Substitutions in an antibody Fv against nucleotide pyrophosphohydrolase

The target is nucleotide pyrophosphohydrolase: MESLNKILDTSFVAGLARDPKDVALKVGEESGELQSAILYNETMENVVNETSDIIISSVDCAFLYYRNKGFITKENFISLLEDSISKKVDKWYKKYVEDLE

The starting Fv, numbered sequentially along each chain: VH: DVQLQESGPGLVKPSQSLSLTCSVTGYSITSGYYLSWIRQFPGNKLEWMGYIYSDGTKKFNPSLKSRFSITRDTSKNQFFLKLNSVTTEDTATYYCTRISEDESGFAFWGQGTSVTVSS VL: DIQLTQTTSSLSASLGDRVTISCRASQDILKLLNWYQQKPDGTVKLLIYYASRLASGVPSRFTASGSGRDYSLAISNLEQEDIATYFCQQSLQLPATFGGGTKLEIK

The two are predicted to dock like this:
């Protein structure tokens, strides 16, 4: 995914001298902004922007965390994240289909 | 063209310090890369020693943390290994390596330099 | 530290053969496993990353697979230049760690 690559390139340039806990707090902040946008019926543009902020900060947070704990490169992280999303979406789909049966 | 080359003494006496240089050509060592030292003991065992990241952040193998350091000279495009209080168990071939944002593992290695610790 | 075990320390095979090299991790490493080729002159090349993906410029006769704790590298149609020692390496947890190596000879 081109957008995922762009996020990780930016996270890589931003470096390791950042505390993953601070980025995790930013994810919480962005989640709250999406909630506010929905609760106060803000524009479609605002909702999409806050969703984007959650995706960006969550990916940056996880990449930074793994790079501090292991020796994870961009390509390894992309592979790890894509495999995880695929498995979780498959599980979600199967659960939904089985509940309808 | 990215190239890395190790240099330094091939023989060091026990209890002295080992110093090695990695000279880098084809890119700037400040351009978002991990720069690492890996050594290979007699009998082929490989050990990752540590890295310096382009923002100056360092991580070291815990087994070497108190004896091992990495520094760099960005004006010469070089980075350095220092290993204090060496013993014969530090006899190895020493490699410098790098990983960049587009890399998936240790894709670039120097040729290696053999170091013997002997009295 | 995560330990990687390559139980076969050396292999002998003929040109054109297929060989398989195994690597077992001390815990699930989430496919964060790389394979390296070290030629007799000491030069090292990355072959495989993320358990199964070919690094740039690596011939398709190199394939790899695995998940969890168990990983393998396969080399088909062995050529003279495949004489080397092959290492696995995990990147899930610092320190980065390597398997003990498997030396391939062609006879």
């Amino acid at each position: 995914m081109e957008s995922l690559n762009k996020i990780l390139d930016t996270s890589f340039v931003a470096g390791l001298a950042r505390d993953p806990k601070d980025v995790a707090l930013k994810v919480g902040e962005e989640s709250g902004e999406l909630q506010s946008a929905i609760l106060y019926n803000e524009t479609m543009e605002n909702v999409v922007n806050e969703t984007s902020d959650i995706i960006i900060s969550s990916v940056d947070c996880a990449f930074l965390y793994y790079r501090n704990k292991g020796f994870i490169t961009k390509e390894n992280f992309i592979s790890l994240l894509e495999d995880s999303i695929s498995k979780k979406v498959d599980k979600w789909y199967k659960k939904y289909v089985e509940d309808l049966e | 063209d990215v190239q890395l080359q190790e240099s330094g003494p091939g023989l060091v006496k026990p209890s002295q310090s080992l110093s090695l240089t990695c000279s880098v050509t084809g890119y700037s060592i400040t351009s978002g890369y991990y720069l690492s030292w890996i050594r290979q003991f007699p009998g082929n065992k490989l050990e990752w020693m540590g890295y310096i990241y382009s923002d100056g952040t360092k991580k070291f193998n815990p087994s070497l943390k108190s004896r091992f350091s990495i520094t760099r000279d960005t004006s010469k495009n070089q980075f350095f290994l220092k290993l204090n209080s060496v013993t014969t168990e530090d006899t190895a071939t020493y490699y410098c390596t790098r990983i960049s944002e587009d890399e998936s593992g240790f894709a670039f290695w120097g040729q290696g330099t053999s170091v013997t610790v002997s009295s | 530290d995560i330990q990687l075990t390559q139980t076969t320390s050396s292999l002998s095979a003929s040109l054109g053969d297929r060989v398989t090299i195994s690597c077992r991790a001390s815990q699930d490493i989430l496919k964060l496993l790389n394979w390296y080729q070290q030629k007799p002159d000491g030069t090292v090349k990355l072959l495989i990353y993320y358990a199964s993906r070919l690094a740039s410029g690596v011939p398709s006769r190199f394939t790899a697979s695995g998940s969890g704790r168990d990983y393998s590298l396969a080399i088909s149609n062995l050529e003279q230049e495949d004489i080397a020692t092959y290492f696995c390496q995990q990147s899930l947890q610092l320190p980065a760690t390597f398997g003990g190596g498997t030396k391939l000879e062609i006879k």

All structures and binding outcomes here are computed predictions, not measurements.

The first design, VH p.Gly32Leu, ties with the starting Fv in predicted binding. VH Gly32 only grazes target Phe12, whereas leucine rests against Phe12 and Val13 (residues without VH or VL are the target's). VH Tyr34 gains a hydrogen bond to Arg67 but leaves Phe12, and VL Ser91 loses its packing against Phe71, so gains and losses may cancel. The starting Fv remains the incumbent, the best design so far and the basis of the next.

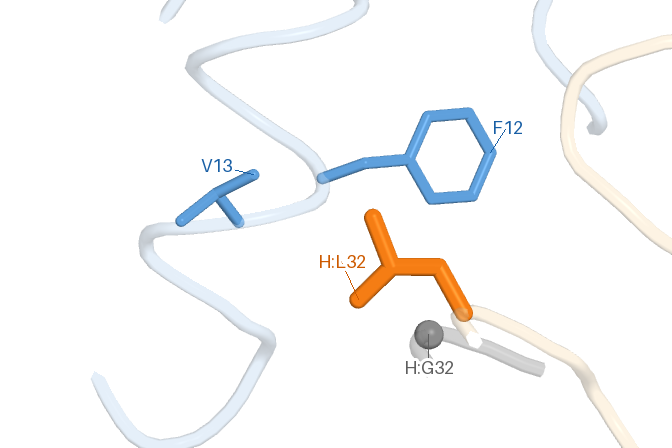
VH p.Gly32Leu beside Phe12 and Val13, with the old side chain gray, the new one orange and target residues blue. Dashes in these pictures mark polar contacts in a single prediction; the description keeps to bonds found in a majority of the models.

VH p.Glu101Phe/VL p.Leu32Tyr is predicted to bind far more weakly than the incumbent. VH Glu101 lies against Phe12, close to the like charge of Asp9, and VL Leu32 sits on Ile72 and Asn76. Removing the acid looks attractive, but either ring might be too bulky; the variant has no reliable pose to settle this.

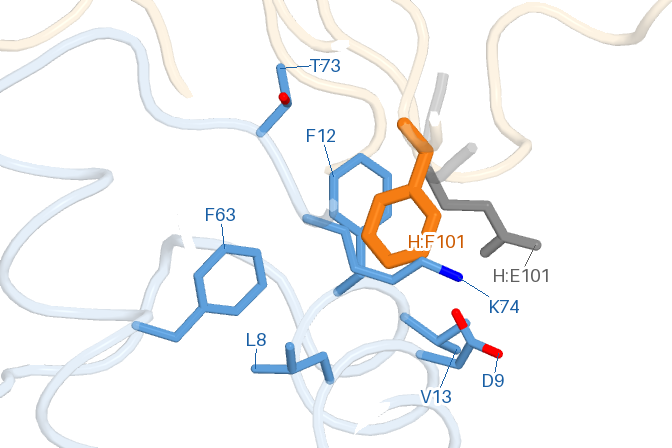
VH p.Glu101Phe laid onto the earlier design's pose, near Asp9, Phe12 and Lys74.

As a variant of the incumbent, VL p.Leu32Trp/VL p.Leu92His is a far weaker predicted binder. VL Leu92 only brushes Lys69, Gly70 and Ile72, while VL Leu32 fits against Ile72 and Asn76. Tryptophan may crowd that spot, though the new contacts cannot be placed with confidence.

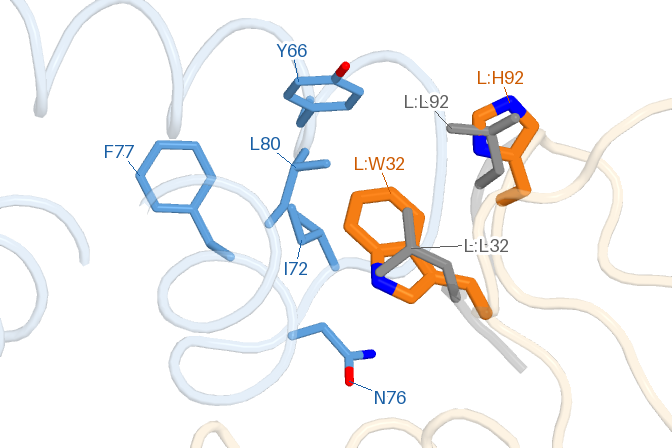
VL p.Leu32Trp/VL p.Leu92His with Tyr66, Ile72, Asn76 and Leu80.

The VH p.Ile99Asp/VL p.Ser91Gly form is expected to perform worse than the incumbent. VH Ile99 covers Phe71 and Thr73, while VL Ser91 pairs backbones with Phe71 and hydrogen-bonds to Asn76. The new pose is uncertain, but a charge beside Phe71 and a loosened CDR-L3 are both plausible costs.

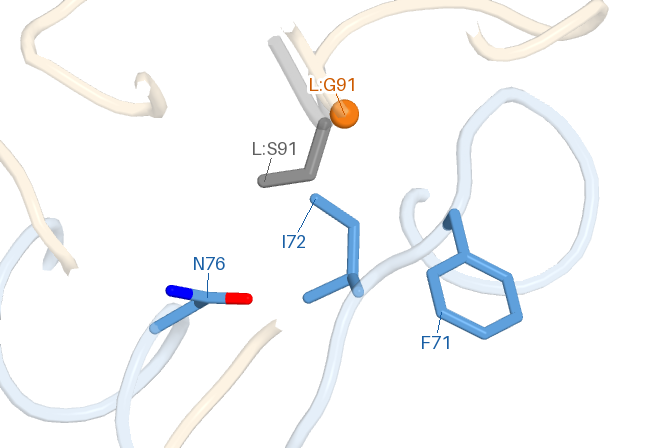
VL p.Ser91Gly with Phe71, Ile72 and Asn76.

In the model, VL p.Ser91Tyr alone appears to leave the Fv far worse at binding. No dependable pose emerges. Serine fits closely between Phe71 and Asn76, so a large ring probably cannot enter without disturbing the backbone pairing.

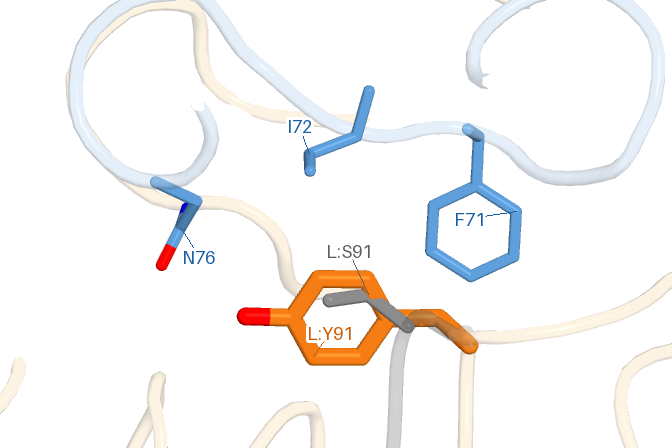
VL p.Ser91Tyr beside Phe71, Ile72 and Asn76.

The sequence containing VH p.Asp55Trp/VL p.Leu32Asp is predicted to bind far more loosely. VH Asp55 hydrogen-bonds to the backbone of Leu16 and Ala17, a job well suited to a carboxylate and poorly to tryptophan. The VL substitution would put a charge beside nonpolar Ile72. Either could hurt, and the variant's placement is unresolved.

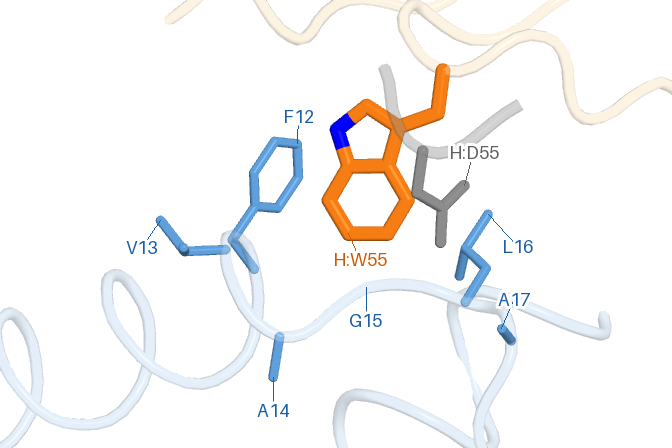
VH p.Asp55Trp near Gly15, Leu16 and Ala17.

Between VH p.Asp55Thr/VH p.Ile99Tyr/VL p.Arg53Gly and the incumbent, predicted binding heavily favors the incumbent. The design removes the same carboxylate, enlarges a side chain against Phe71 and deletes the arginine that hydrogen-bonds to Ser79. There is no trustworthy pose, and the loss cannot be apportioned.

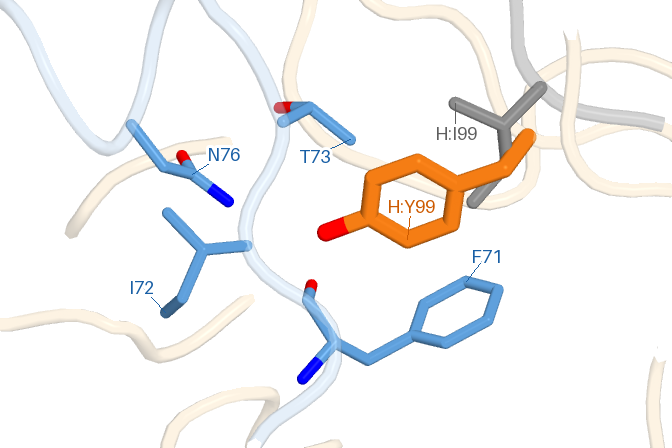
VH p.Ile99Tyr laid onto the earlier design's pose, near Phe71, Thr73 and Asn76.

VH p.Tyr34Gln/VH p.Gly105Asn/VH p.Phe106Leu is computed to bind far more weakly. In the incumbent, VH Tyr34 and VH Phe106 both meet Phe71, the tyrosine also reaches Phe12, and VH Gly105 skims Thr73. Stripping out these rings may undo the pocket for Phe71, although the new geometry is too uncertain to show it.

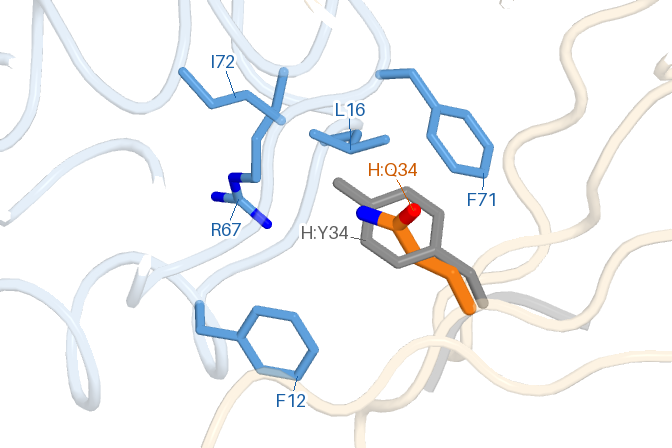
VH p.Tyr34Gln among Phe12, Leu16, Arg67 and Phe71.

On its own, VL p.Leu92His is a stronger predicted binder and becomes the incumbent. Histidine hydrogen-bonds to Tyr66, where leucine makes only glancing contacts nearby, which may explain the gain. VH Trp48 also meets Phe71, the VL Tyr50 backbone bonds to Asn76, and the backbone bond to Thr73 passes from VH Glu103 to VH Ser104, while VL Leu30 eases off Leu80. This points to tryptophan as the liability in the earlier pairing with VL p.Leu32Trp.

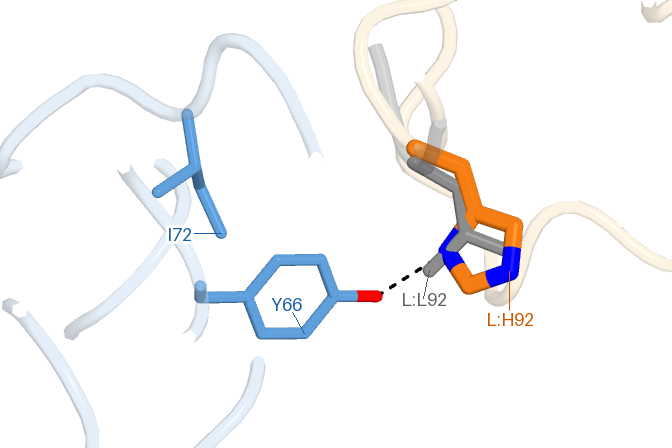
VL p.Leu92His with Tyr66 and Ile72.

The VH p.Ser31Asn/VH p.Ser100Thr form performs better than the incumbent in the prediction, and both substitutions are carried forward. VH Asn31 reaches Val13, where the shorter serine has no lasting contact; VH Thr100, like its predecessor, hardly meets Phe12. The Val13 contact is a possible explanation, but neither substitution is tested alone.

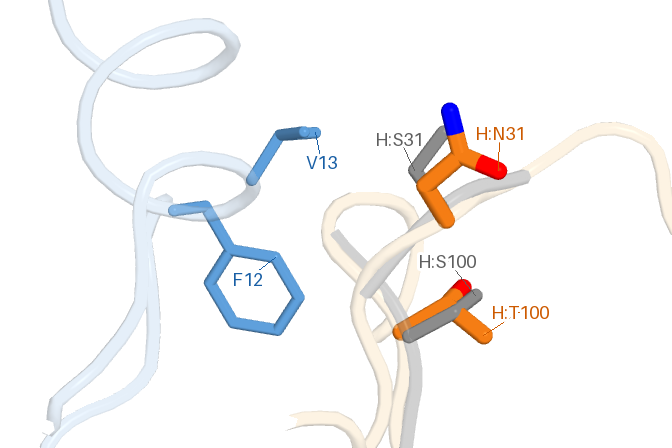
VH p.Ser31Asn/VH p.Ser100Thr with Phe12 and Val13.

In the model, VH p.Ser36Ile/VL p.Leu30Ser/VL p.His92Leu appears to improve binding, and this design takes over as incumbent. VH Ile36 presses against Phe71, which serine only grazes. VL position 30 stays peripheral, while restoring VL Leu92 gives up the Tyr66 hydrogen bond, and VH Trp48 withdraws from Phe71. Better nonpolar filling around Phe71 may outweigh those losses, though the effects are not separated.

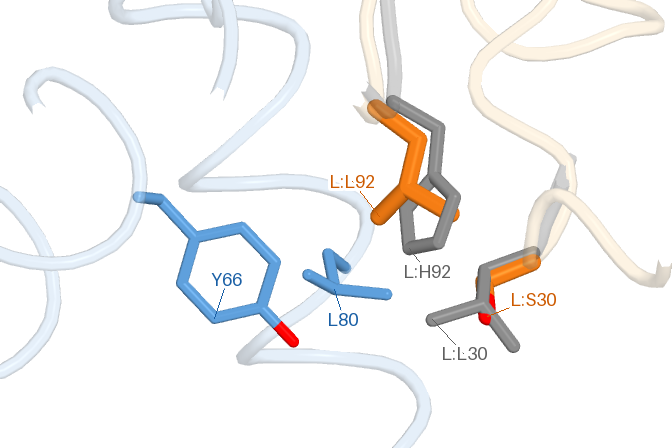
VL p.His92Leu/VL p.Leu30Ser with Tyr66 and Leu80.

The sequence containing VH p.Thr57Arg/VH p.Gly105Glu is expected to bind far more loosely. Arginine keeps threonine's contact with Leu16 and adds hydrogen bonds to its backbone and to Asn68. However, VH Glu105 loses glycine's light touch on Thr73, VH Ser104 loses its backbone bonds to Thr73 and Asn76, and VL Lys31 nears the like charge of Lys87. Disturbing CDR-H3 may cost more than the new bonds repay.

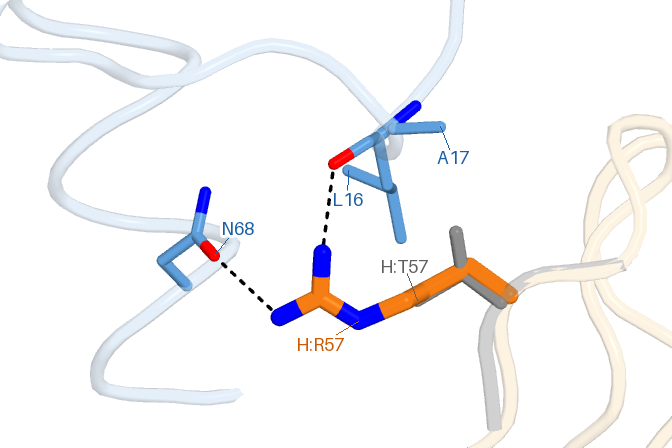
VH p.Thr57Arg with Leu16, Ala17 and Asn68.

Comparing VH p.Tyr33Asp/VH p.Tyr51Leu/VL p.Tyr50Gln with the incumbent gives the incumbent a large predicted advantage. VL Tyr50 lies across Ser79, Leu80 and Asp83 and hydrogen-bonds to that aspartate; glutamine scarcely reaches this helix, and the salt bridge from VL Lys31 to Asp83 also goes. VH Leu51 keeps Phe71 but drops Leu16, and VH Asp33 loses a faint contact with Phe12. The smaller side chains probably leave too much surface uncovered.

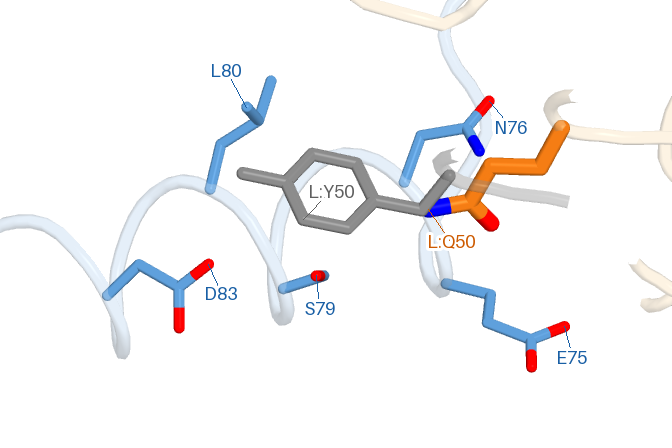
VL p.Tyr50Gln with Asn76, Ser79, Leu80 and Asp83.

VH p.Thr100Phe/VL p.Tyr49Lys/VL p.Arg53His is predicted to bind far more weakly. VL Lys49 forms a salt bridge with Glu75 but lacks tyrosine's contact with Asn76, and VL His53 loses arginine's hydrogen bond to Ser79. VH Phe100 finds no steady partner, while VH Tyr34 releases Phe12 and Arg67. The added charge pair apparently cannot offset losses on both chains.

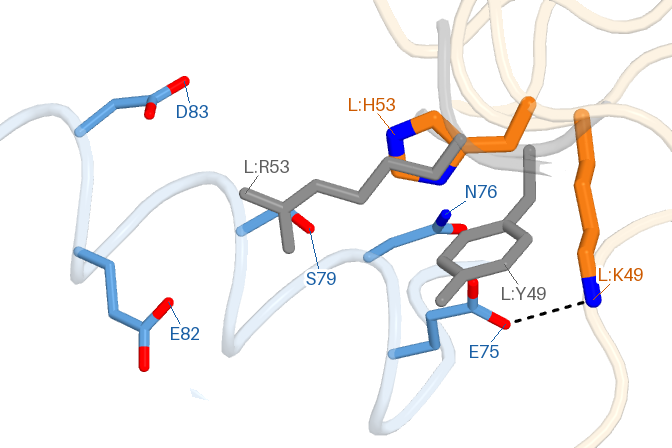
VL p.Tyr49Lys/VL p.Arg53His with Glu75, Asn76 and Ser79.

The variant VH p.Tyr53Met/VL p.Tyr50Lys is a far weaker binder in the calculation. VH Tyr53 hydrogen-bonds to the Phe12 backbone and nestles among Phe12, Gly15, Leu16 and Arg67; methionine retains only the packing against Phe12. VL Lys50 bonds to Glu75 and Ser79 but abandons Leu80 and Asp83. The pose shifts and VH Tyr34 loses contacts too, suggesting that one or both replaced rings help hold the Fv in register.

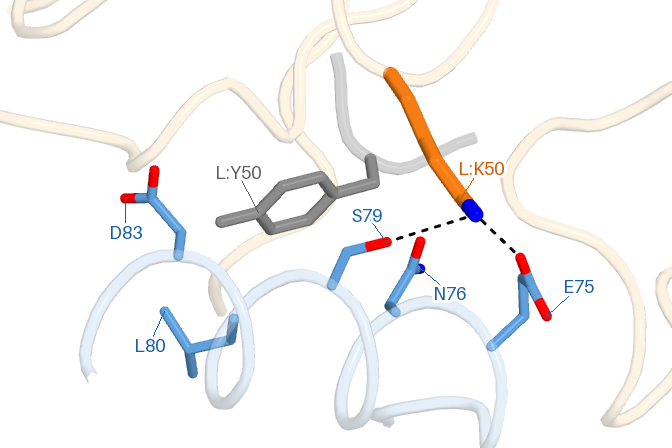
VL p.Tyr50Lys with Glu75, Ser79, Leu80 and Asp83.

The VH p.Gly32Val/VH p.Tyr34Glu form is modelled to perform far worse than the incumbent. VH Tyr34 spans Phe12, Leu16 and Phe71 and hydrogen-bonds to Arg67, whereas glutamate keeps only Phe71. VH Val32 makes no lasting contact. Since leucine is tolerated there in the starting Fv, suspicion falls on the acid in a hydrophobic patch, though branched valine is not cleared.

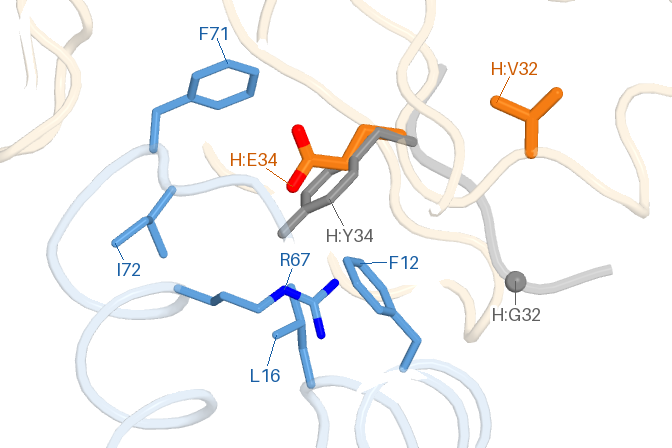
VH p.Gly32Val/VH p.Tyr34Glu with Phe12, Leu16, Arg67 and Phe71.

In the model, VH p.Tyr53Asp/VH p.Ser104Thr appears to leave the Fv far worse at binding. Aspartate only brushes Leu16 and Arg67, forfeiting the tyrosine's packing and its bond to the Phe12 backbone. VH Thr104 adds contact with Glu75 and keeps the backbone bond to Asn76, but not that to Thr73. The missing ring seems the larger loss, although both substitutions may contribute.

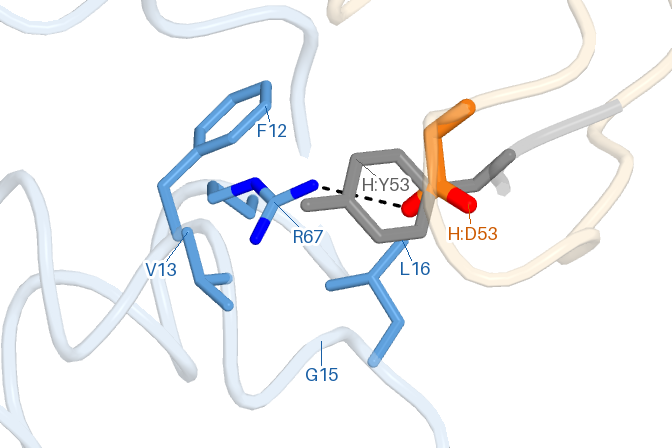
VH p.Tyr53Asp with Phe12, Gly15, Leu16 and Arg67.

The best design overall is VH p.Ser31Asn/VH p.Ser36Ile/VH p.Ser100Thr/VL p.Leu30Ser, with VL position 92 back at leucine. It is predicted to bind far better than the starting Fv, through an interface modelled with moderate confidence.

Its sequence is: VH: DVQLQESGPGLVKPSQSLSLTCSVTGYSITNGYYLIWIRQFPGNKLEWMGYIYSDGTKKFNPSLKSRFSITRDTSKNQFFLKLNSVTTEDTATYYCTRITEDESGFAFWGQGTSVTVSS VL: DIQLTQTTSSLSASLGDRVTISCRASQDISKLLNWYQQKPDGTVKLLIYYASRLASGVPSRFTASGSGRDYSLAISNLEQEDIATYFCQQSLQLPATFGGGTKLEIK

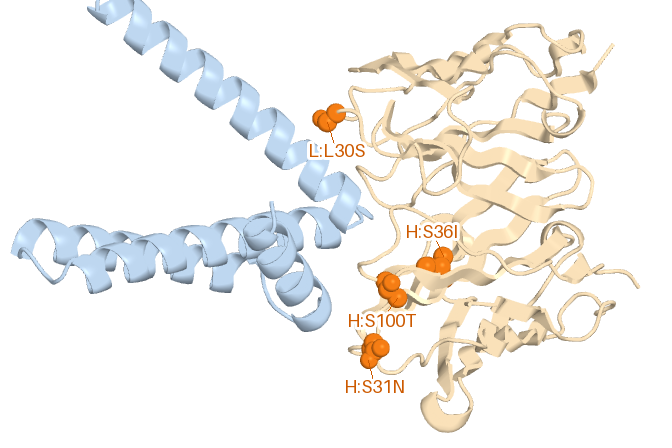
The whole final complex, with the target pale blue, the Fv pale orange and side chains that differ from the start as orange spheres.

The predictions favor a binder that surrounds target Phe71 with aromatic and aliphatic side chains, here VH Tyr34, VH Ile36, VH Tyr51, VH Ile99 and VH Phe106. At the adjoining Phe12 and Leu16 patch they favor tyrosines at VH positions 34 and 53, which combine broad packing with hydrogen bonding, and VH Asp55 to engage the loop backbone. Along the helix from Glu75 to Asp83, the preferred set is VL Leu32, VL Tyr49 and VL Tyr50 for packing, with VL Arg53 bonding to Ser79 and VL Lys31 pairing with Asp83.

They also favor preserving the backbone hydrogen bonds of VL Ser91, VL Leu94 and VH Ser104, with a small side chain at VL position 91. With the caution that most substitutions are tested in groups, they argue against large rings at VL positions 32 and 91, acids beside Phe71, larger residues in place of VH Gly105, and trading an interface tyrosine for a salt bridge to Glu75.